User: How does this 70-residue minibinder sit on its target, bacterial general stress protein 26?

Target: MPETKTHEEAVQKISKMIKKSRIVMLTTFTEEGHLHARPMAMQDIEFDGDLWFFTGKSSPKVHQIEDQPRVNVAFSDPEHQNYVSLSGRASLVIDAQKNKQFWTPAFEAWFPEGLDDPELALLKIHVDGAEYWDAPSSTVAHVVGFVQAKLTGKPGDPGDHAKVEL

Starting design: MDELFDRQREILREVMDPFGLSGSGNADRIREAFRRLLIELRDKNPGRSPEELLAEYRINMEEIFIQMLN

Computed backbone of the complex, before any changes:
């Protein structure tokens, strides 16, 4: 199936682009209807369409996603001109097996009761759409590729820009 | 003298000081937790040099702080 092959390529591309530091910006809605963003570090797991983070159950971001689960996750690396925008839905997950898989002693700084800490939970983001920009280091090549894509309806060659549904 | 853990403490201080965590009521818990992170990394990677362990430690430590301070 053509979409299956494109889906796998998009997942691999996104995984490589965000794997360097795993630091992303998570945007949520506040109860006042504003957009609020903060940096987050993803758990070290192969990206398969889901993103995972430890969180405390009483964290403000948990209340926000319970009110409105639609979120955006963005990665910006201006040095390499790599950018990713992920659309998804967030949920709070209690999963003892995944907690154990992701756990390292450093989390005891925030969860003093360890894996049994009543505040320990996972924030799961199920990604259902993605857009990425993987421009080359040349600014001239990037501009030419953008113009070619618009004129022909096909992607240009000086960079890679895709929008996919996951 | 354990120079590996002297360097581990110095690296952690570099992150804790700017966030005002060095004098907080949780400072000792944070220091112990991140000392154990380096022990875990060393145990899981027995062939790595101290320099490689500290580089990996710094990356993991910074990601955990970002995840948990937000």
């Amino acid at each position: 199936m053509p979409e299956t092959k494109t889906h796998e390529e998009a997942v691999q591309k996104i995984s490589k682009m965000i794997k360097k530091s795993r630091i992303v910006m998570l945007t949520t809605f506040t109860e006042e209807g504003h957009l609020h963003a903060r940096p987050m570090a993803m758990q070290d797991i192969e990206f398969d369409g889901d993103l995972w983070f430890f969180t405390g159950k009483s964290s403000p971001k948990v209340h926000q996603i319970e009110d409105q689960p639609r979120v955006n996750v963005a990665f910006s690396d201006p040095e390499h001109q790599n950018y990713v925008s992920l659309s998804g839905r967030a949920s709070l997950v209690i999963d003892a097996q995944k907690n154990k898989q992701f756990w390292t002693p450093a989390f005891e700084a925030w969860f003093p009761e360890g894996l049994d800490d009543p505040e320990l939970a996972l924030l799961k983001i199920h990604v259902d759409g993605a857009e990425y920009w993987d421009a080359p280091s040349s600014t001239v090549a990037h501009v030419v590729g953008f113009v070619q894509a618009k004129l022909t309806g096909k992607p240009g060659d000086p960079g890679d820009h895709a929008k996919v549904e996951l | 003298m354990d120079e590996l853990f002297d360097r581990q403490r110095e690296i952690l201080r570099e992150v804790m000081d700017p966030f005002g965590l060095s004098g907080s009521g949780n400072a000792d818990r944070i220091r112990e937790a991140f000392r154990r992170l380096l022990i875990e990394l060393r145990d899981k990677n027995p062939g790595r040099s101290p320099e490689e362990l500290l580089a990996e430690y710094r990356i993991n430590m910074e990601e955990i702080f970002i995840q948990m301070l937000n």

Expert: Every structure and binding effect here is predicted, not measured. The binder's second helix lies along the target's stretch from Thr104 to Pro112. Its third helix meets the target's aromatic Phe107, Trp110 and Phe111 and reaches across the strands bearing Ile23, Ala41 and Phe54.

User: Does editing the binder's Glu63 to Asp and Gln67 to Glu improve affinity?

Expert: No, predicted affinity drops. On the third helix, Glu63 forms a salt bridge with target Arg22, while Gln67 hydrogen-bonds to target Gln43 and the backbone of Phe54. The variant has no reliable pose. A shorter acid or a new charge beside aromatic rings could be responsible. The start remains the working design.

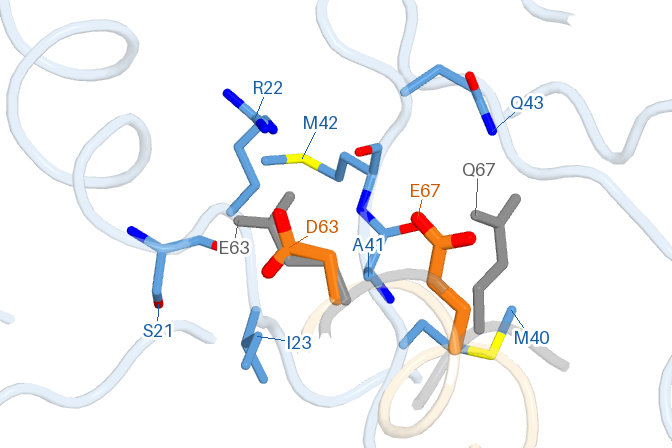
Glu63 to Asp and Gln67 to Glu are overlaid on the earlier pose near target Arg22, Ala41 and Gln43, with old side chains gray, new ones orange and target residues blue. These views use one predicted model apiece and draw its polar contacts as dashes; some don't hold up in repeat predictions, and the text doesn't count them.

User: If the working design acquires Asn60 to Ser, which way does binding move?

Expert: Upward, by prediction, so the edit stays. Neither residue makes steady contact with the target from this third-helix position, so contacts don't explain the gain.

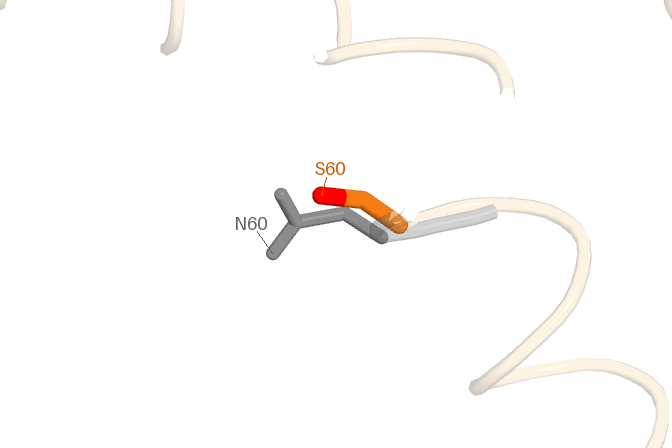
Asn60 to Ser is shown, with no target residue near enough to draw.

User: How would you describe the impact of Glu63 to Ile with Asn70 to Ala?

Expert: Strongly negative in the prediction, and neither is kept. Glu63 pairs with target Arg22, and the terminal Asn70 rests on target Arg38 and Pro39, hydrogen-bonding to the latter's backbone. The variant cannot be placed confidently. Both edits remove polar groups, and either could account for the loss.

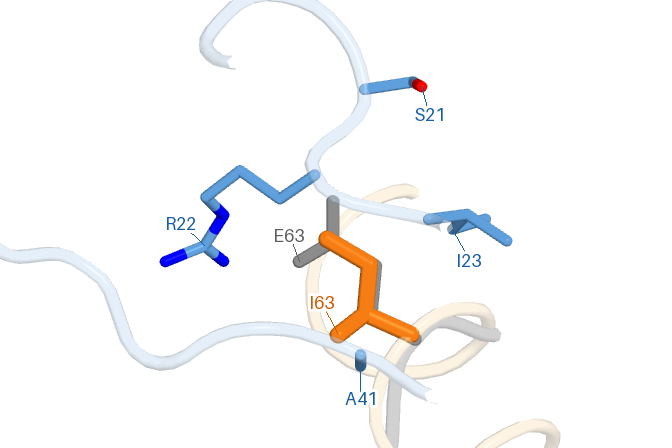
Glu63 to Ile appears beside target Arg22, Ile23 and Ala41.

User: Categorise Phe65 to Tyr with Met68 to Leu: affinity-enhancing, reducing or neutral?

Expert: Sharply affinity-reducing, as modelled, so both are dropped. On the third helix, Phe65 lies against target Trp110, and Met68 against target Phe107, Trp110 and Phe111. No dependable pose emerges afterward. This aromatic cluster may disfavor the added hydroxyl, the branched leucine or both.

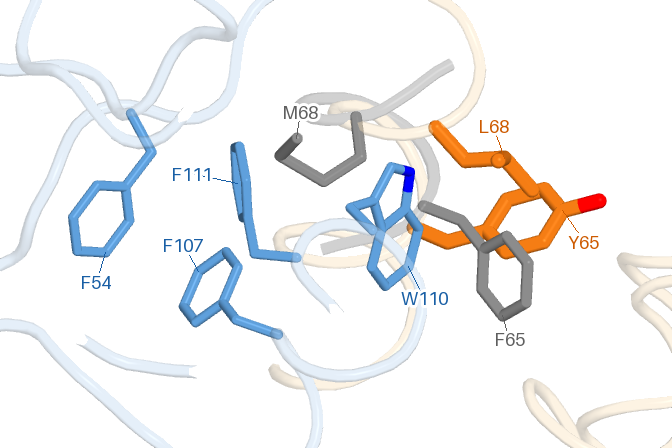
Phe65 to Tyr and Met68 to Leu appear with target Phe107, Trp110 and Phe111.

User: Does Asn26 to Lys improve affinity?

Expert: Yes, predicted affinity improves, and Lys26 joins the working design. Asn26, on the second helix, has no steady target contact, whereas lysine just grazes target Ala109 and Trp110. Its longer reach may help, though such light contact is a thin explanation.

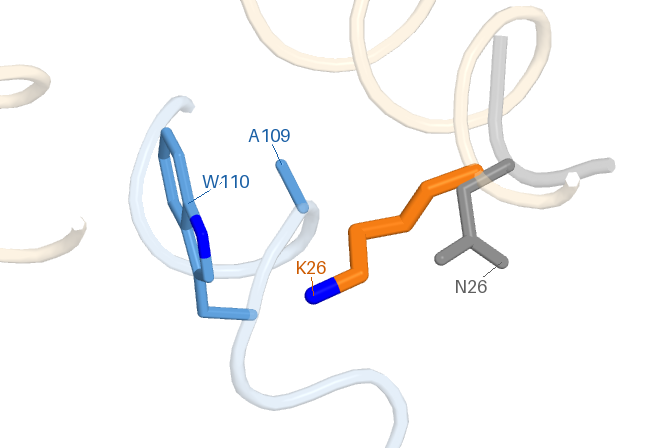
Asn26 to Lys is shown near target Ala109 and Trp110.

User: Suppose Gln67 to Leu comes in. Where does binding go?

Expert: Downward, the prediction says, so Gln67 stays. In the current model, glutamine only brushes target Ala41, Phe53 and Phe54, while leucine settles against target Phe54, Phe107 and Trp110. The second helix gains some contacts, but binder Ile64 loses target Trp110 and binder Met68 loses target Phe107. Leucine may compete with its neighbors, and its side chain cannot hydrogen-bond.

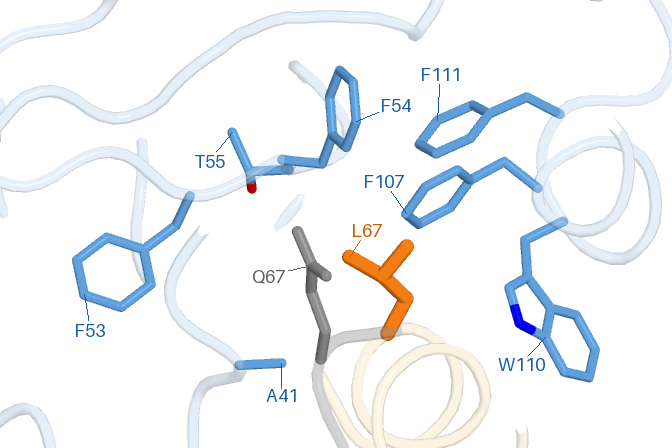
Gln67 to Leu appears among target Phe53, Phe54, Phe107 and Trp110.

User: What is the impact of Glu63 to Leu?

Expert: The computed impact is strongly negative, and the edit is discarded. Both side chains touch target Arg22, Ile23 and Ala41, so contacts alone don't explain it. The salt bridge is absent from the current model, but a negative charge near that arginine may still matter.

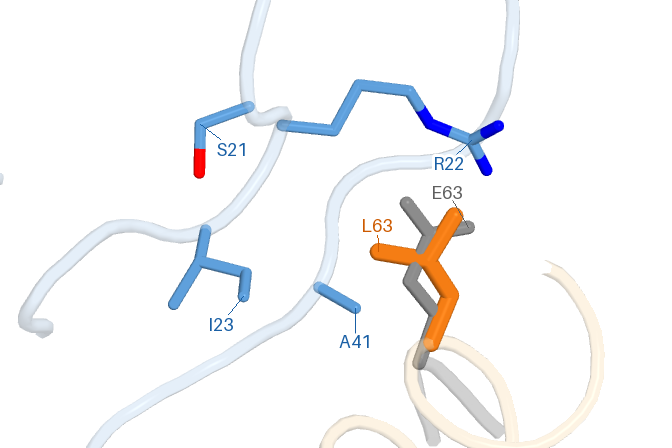
Glu63 to Leu is drawn with target Arg22, Ile23 and Ala41.

User: Which category fits Ile64 to Arg?

Expert: Affinity-reducing, by a large predicted margin, so Ile64 remains. It sits on the third helix against target Ala106, Phe107 and Trp110, and the arginine variant has no trustworthy pose. A long, charged side chain probably fits poorly in this hydrophobic patch.

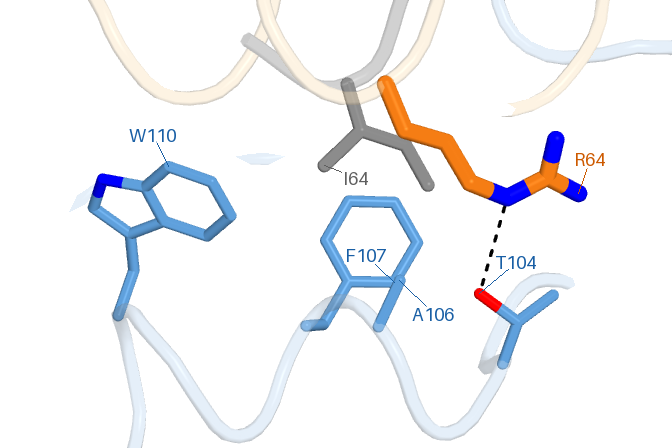
Ile64 to Arg is shown with target Ala106, Phe107 and Trp110.

User: Does Glu63 to Asp on its own improve affinity?

Expert: No, predicted affinity falls steeply, and Glu63 is retained. Glutamate lies against target Arg22, Ile23 and Ala41, while the aspartate variant cannot be placed reliably. Aspartate keeps the charge but is one carbon shorter, suggesting that reach matters too.

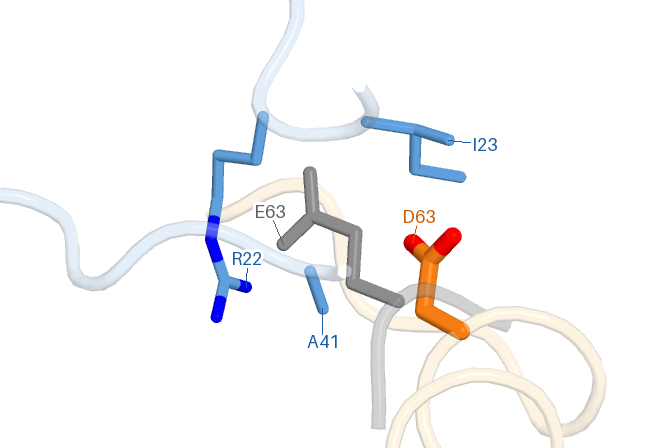
Glu63 to Asp appears near target Arg22, Ile23 and Ala41.

User: If the working design takes only Phe65 to Tyr, which way does binding move?

Expert: Far downward, as computed, so it is not adopted. Either ring contacts target Trp110, but binder Arg29, Ile64 and Asn70 lose their packing against target Glu108, Trp110 and Pro39, respectively. The hydroxyl may shift how the binder sits. This edit could explain the fourth round's loss, leaving the effect of Met68 to Leu unknown.

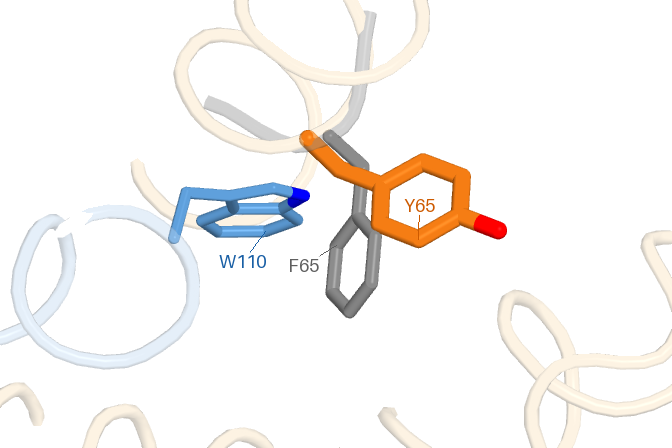
Phe65 to Tyr is drawn beside target Trp110.

User: How would you describe the effect of Arg36 to Leu?

Expert: Heavily negative, by prediction, and the working design is unchanged. Arg36, on the second helix, rests on target Pro105 and forms a salt bridge with target Glu108. Leucine keeps the proline contact but loses the charge pair, the likely cost. Binder Arg29 and Glu63 also lose packing against target Glu108 and Arg22, respectively.

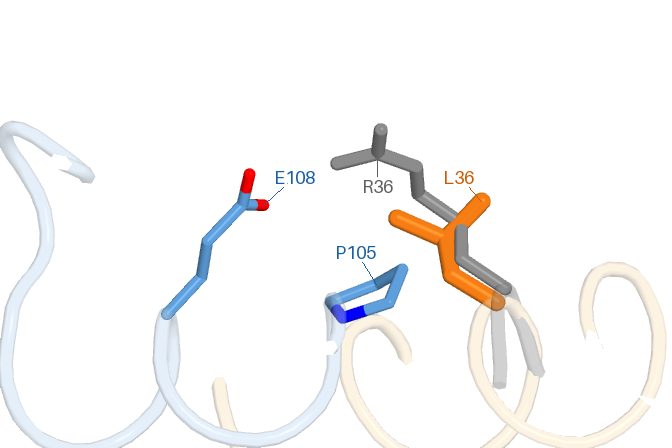
Arg36 to Leu is shown with target Pro105 and Glu108.

User: Is Leu37 to Met affinity-enhancing, reducing or neutral?

Expert: Affinity-enhancing in the prediction, and it is carried forward. Both residues contact target Thr104 and Ala106 from the second helix, and binder Ile64 loses its contact with that alanine. Flexible, unbranched methionine may fit more comfortably, but the contacts show no clear reason.

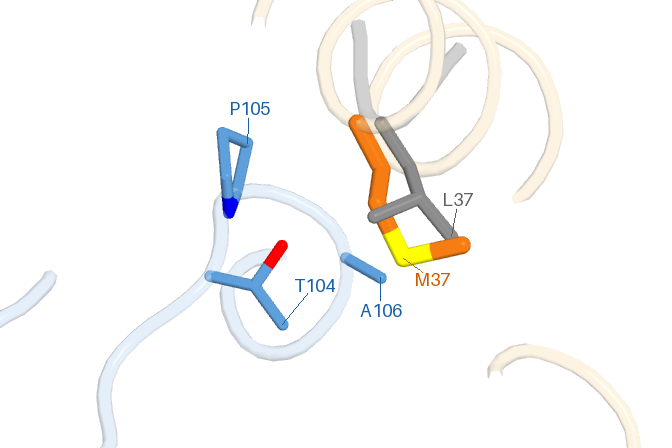
Leu37 to Met appears by target Thr104, Pro105 and Ala106.

User: Does Arg36 to Met improve affinity?

Expert: No, modelled affinity drops sharply, so Arg36 stays. Methionine keeps the contact with target Pro105 but cannot pair with target Glu108, and binder Gln67 also rearranges its contacts. As with leucine, hydrophobic bulk seems no substitute for the charge.

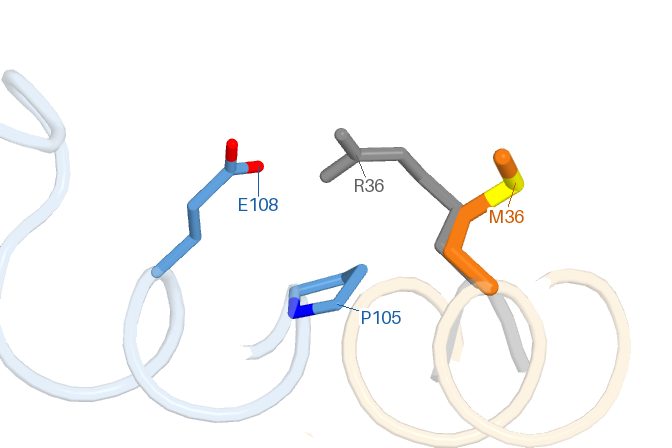
Arg36 to Met is drawn near target Pro105 and Glu108.

User: With Arg13 to Asp and Gln67 to Leu together, where would binding move?

Expert: Far downward, as predicted, and neither is kept. Position 13, on the first helix, has no steady target contact either way. Gln67 here hydrogen-bonds to the backbone of target Ala41 and Phe54, while leucine offers only packing against target Phe54 and Phe107. Losing those bonds plausibly hurts, though the charge reversal may contribute.

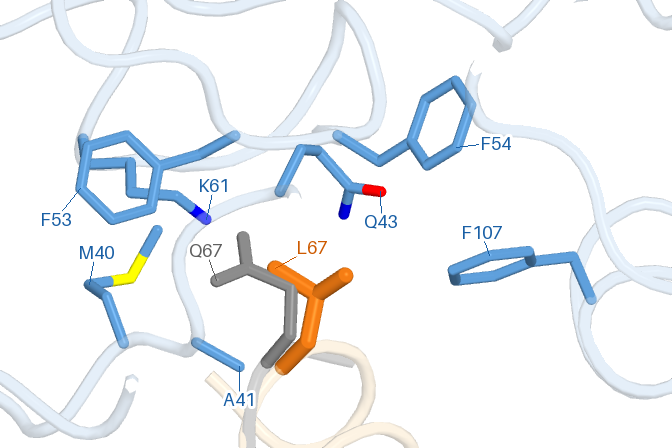
Gln67 to Leu is shown among target Ala41, Phe53, Phe54 and Phe107.

User: What impact do Glu51 to Asp and Glu63 to Leu have?

Expert: A negative one, by prediction, so both are set aside. Position 51, on the third helix, makes no steady target contact before or after. Leu63 still touches target Arg22 and Ala41, but gives up the salt bridge and the contact with target Ile23. Binder Gln67 also loses its bond to target Ala41. This agrees with earlier edits at 63, although Asp51's share is unknown.

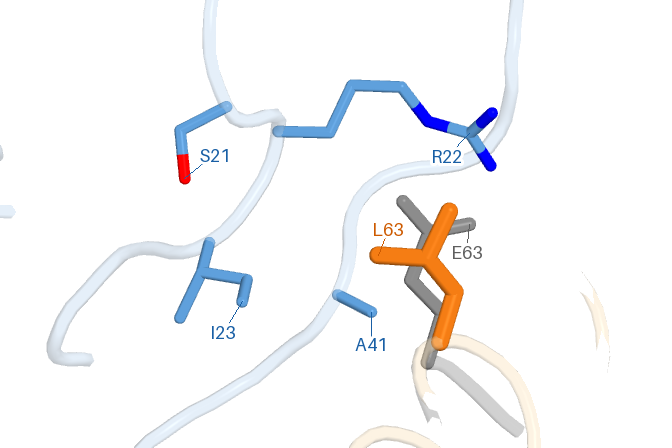
Glu63 to Leu appears alongside target Arg22, Ile23 and Ala41.

User: Categorise Met1 to Ser with Arg48 to Leu.

Expert: Affinity-enhancing, as computed, and both enter the working design. These loop positions have no steady target contact before or after. Binder Glu40 gains a hydrogen bond to target Thr104, perhaps through an indirect adjustment, but neither edit can be credited alone.

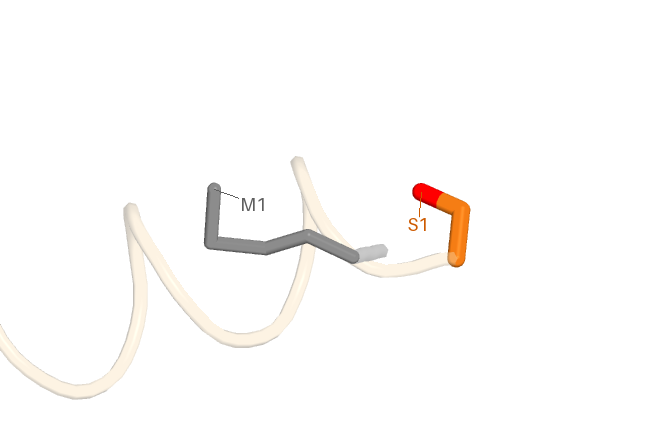
Met1 to Ser is shown with the old binder overlaid on the new pose and no target residue within drawing range.

User: Which design comes out best overall?

Expert: The one carrying Met1 to Ser, Asn26 to Lys, Leu37 to Met, Arg48 to Leu and Asn60 to Ser. It is predicted to bind far better than the start, with a confidently modelled interface.

Final design: SDELFDRQREILREVMDPFGLSGSGKADRIREAFRRMLIELRDKNPGLSPEELLAEYRISMEEIFIQMLN

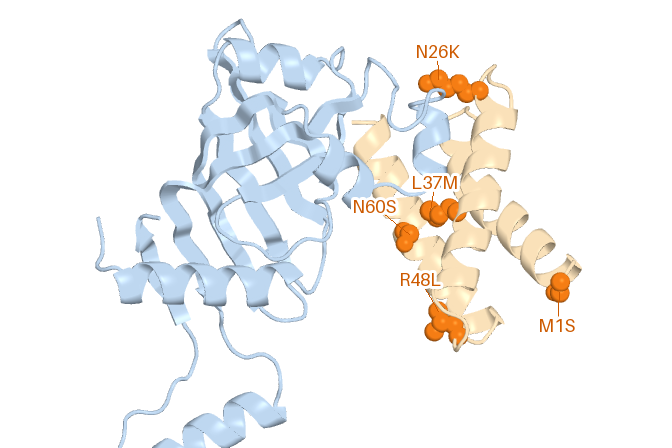
The whole final complex shows the target in pale blue, the binder in pale orange and side chains that differ from the start as orange spheres.

User: What does this target want from a binder?

Expert: The predictions favor a hydrophobic center flanked by polar partners. Binder Phe34, Ile64, Phe65 and Met68 cover the patch around target Trp110, and binder Ile66 rests on target Ile23, Pro39 and Met40. Around them, the favored binder residues are positive Arg36 facing target Glu108, long, acidic Glu63 facing target Arg22, and Gln67, whose amide can bond to the target's backbone. Methionine is preferred over leucine at binder position 37, and the other gains come from positions with little or no target contact.

On the binder, the predictions argue against hydrophobic replacements at 36, 63 or 67, a shorter acid at 63, arginine at 64 and a ring hydroxyl at 65.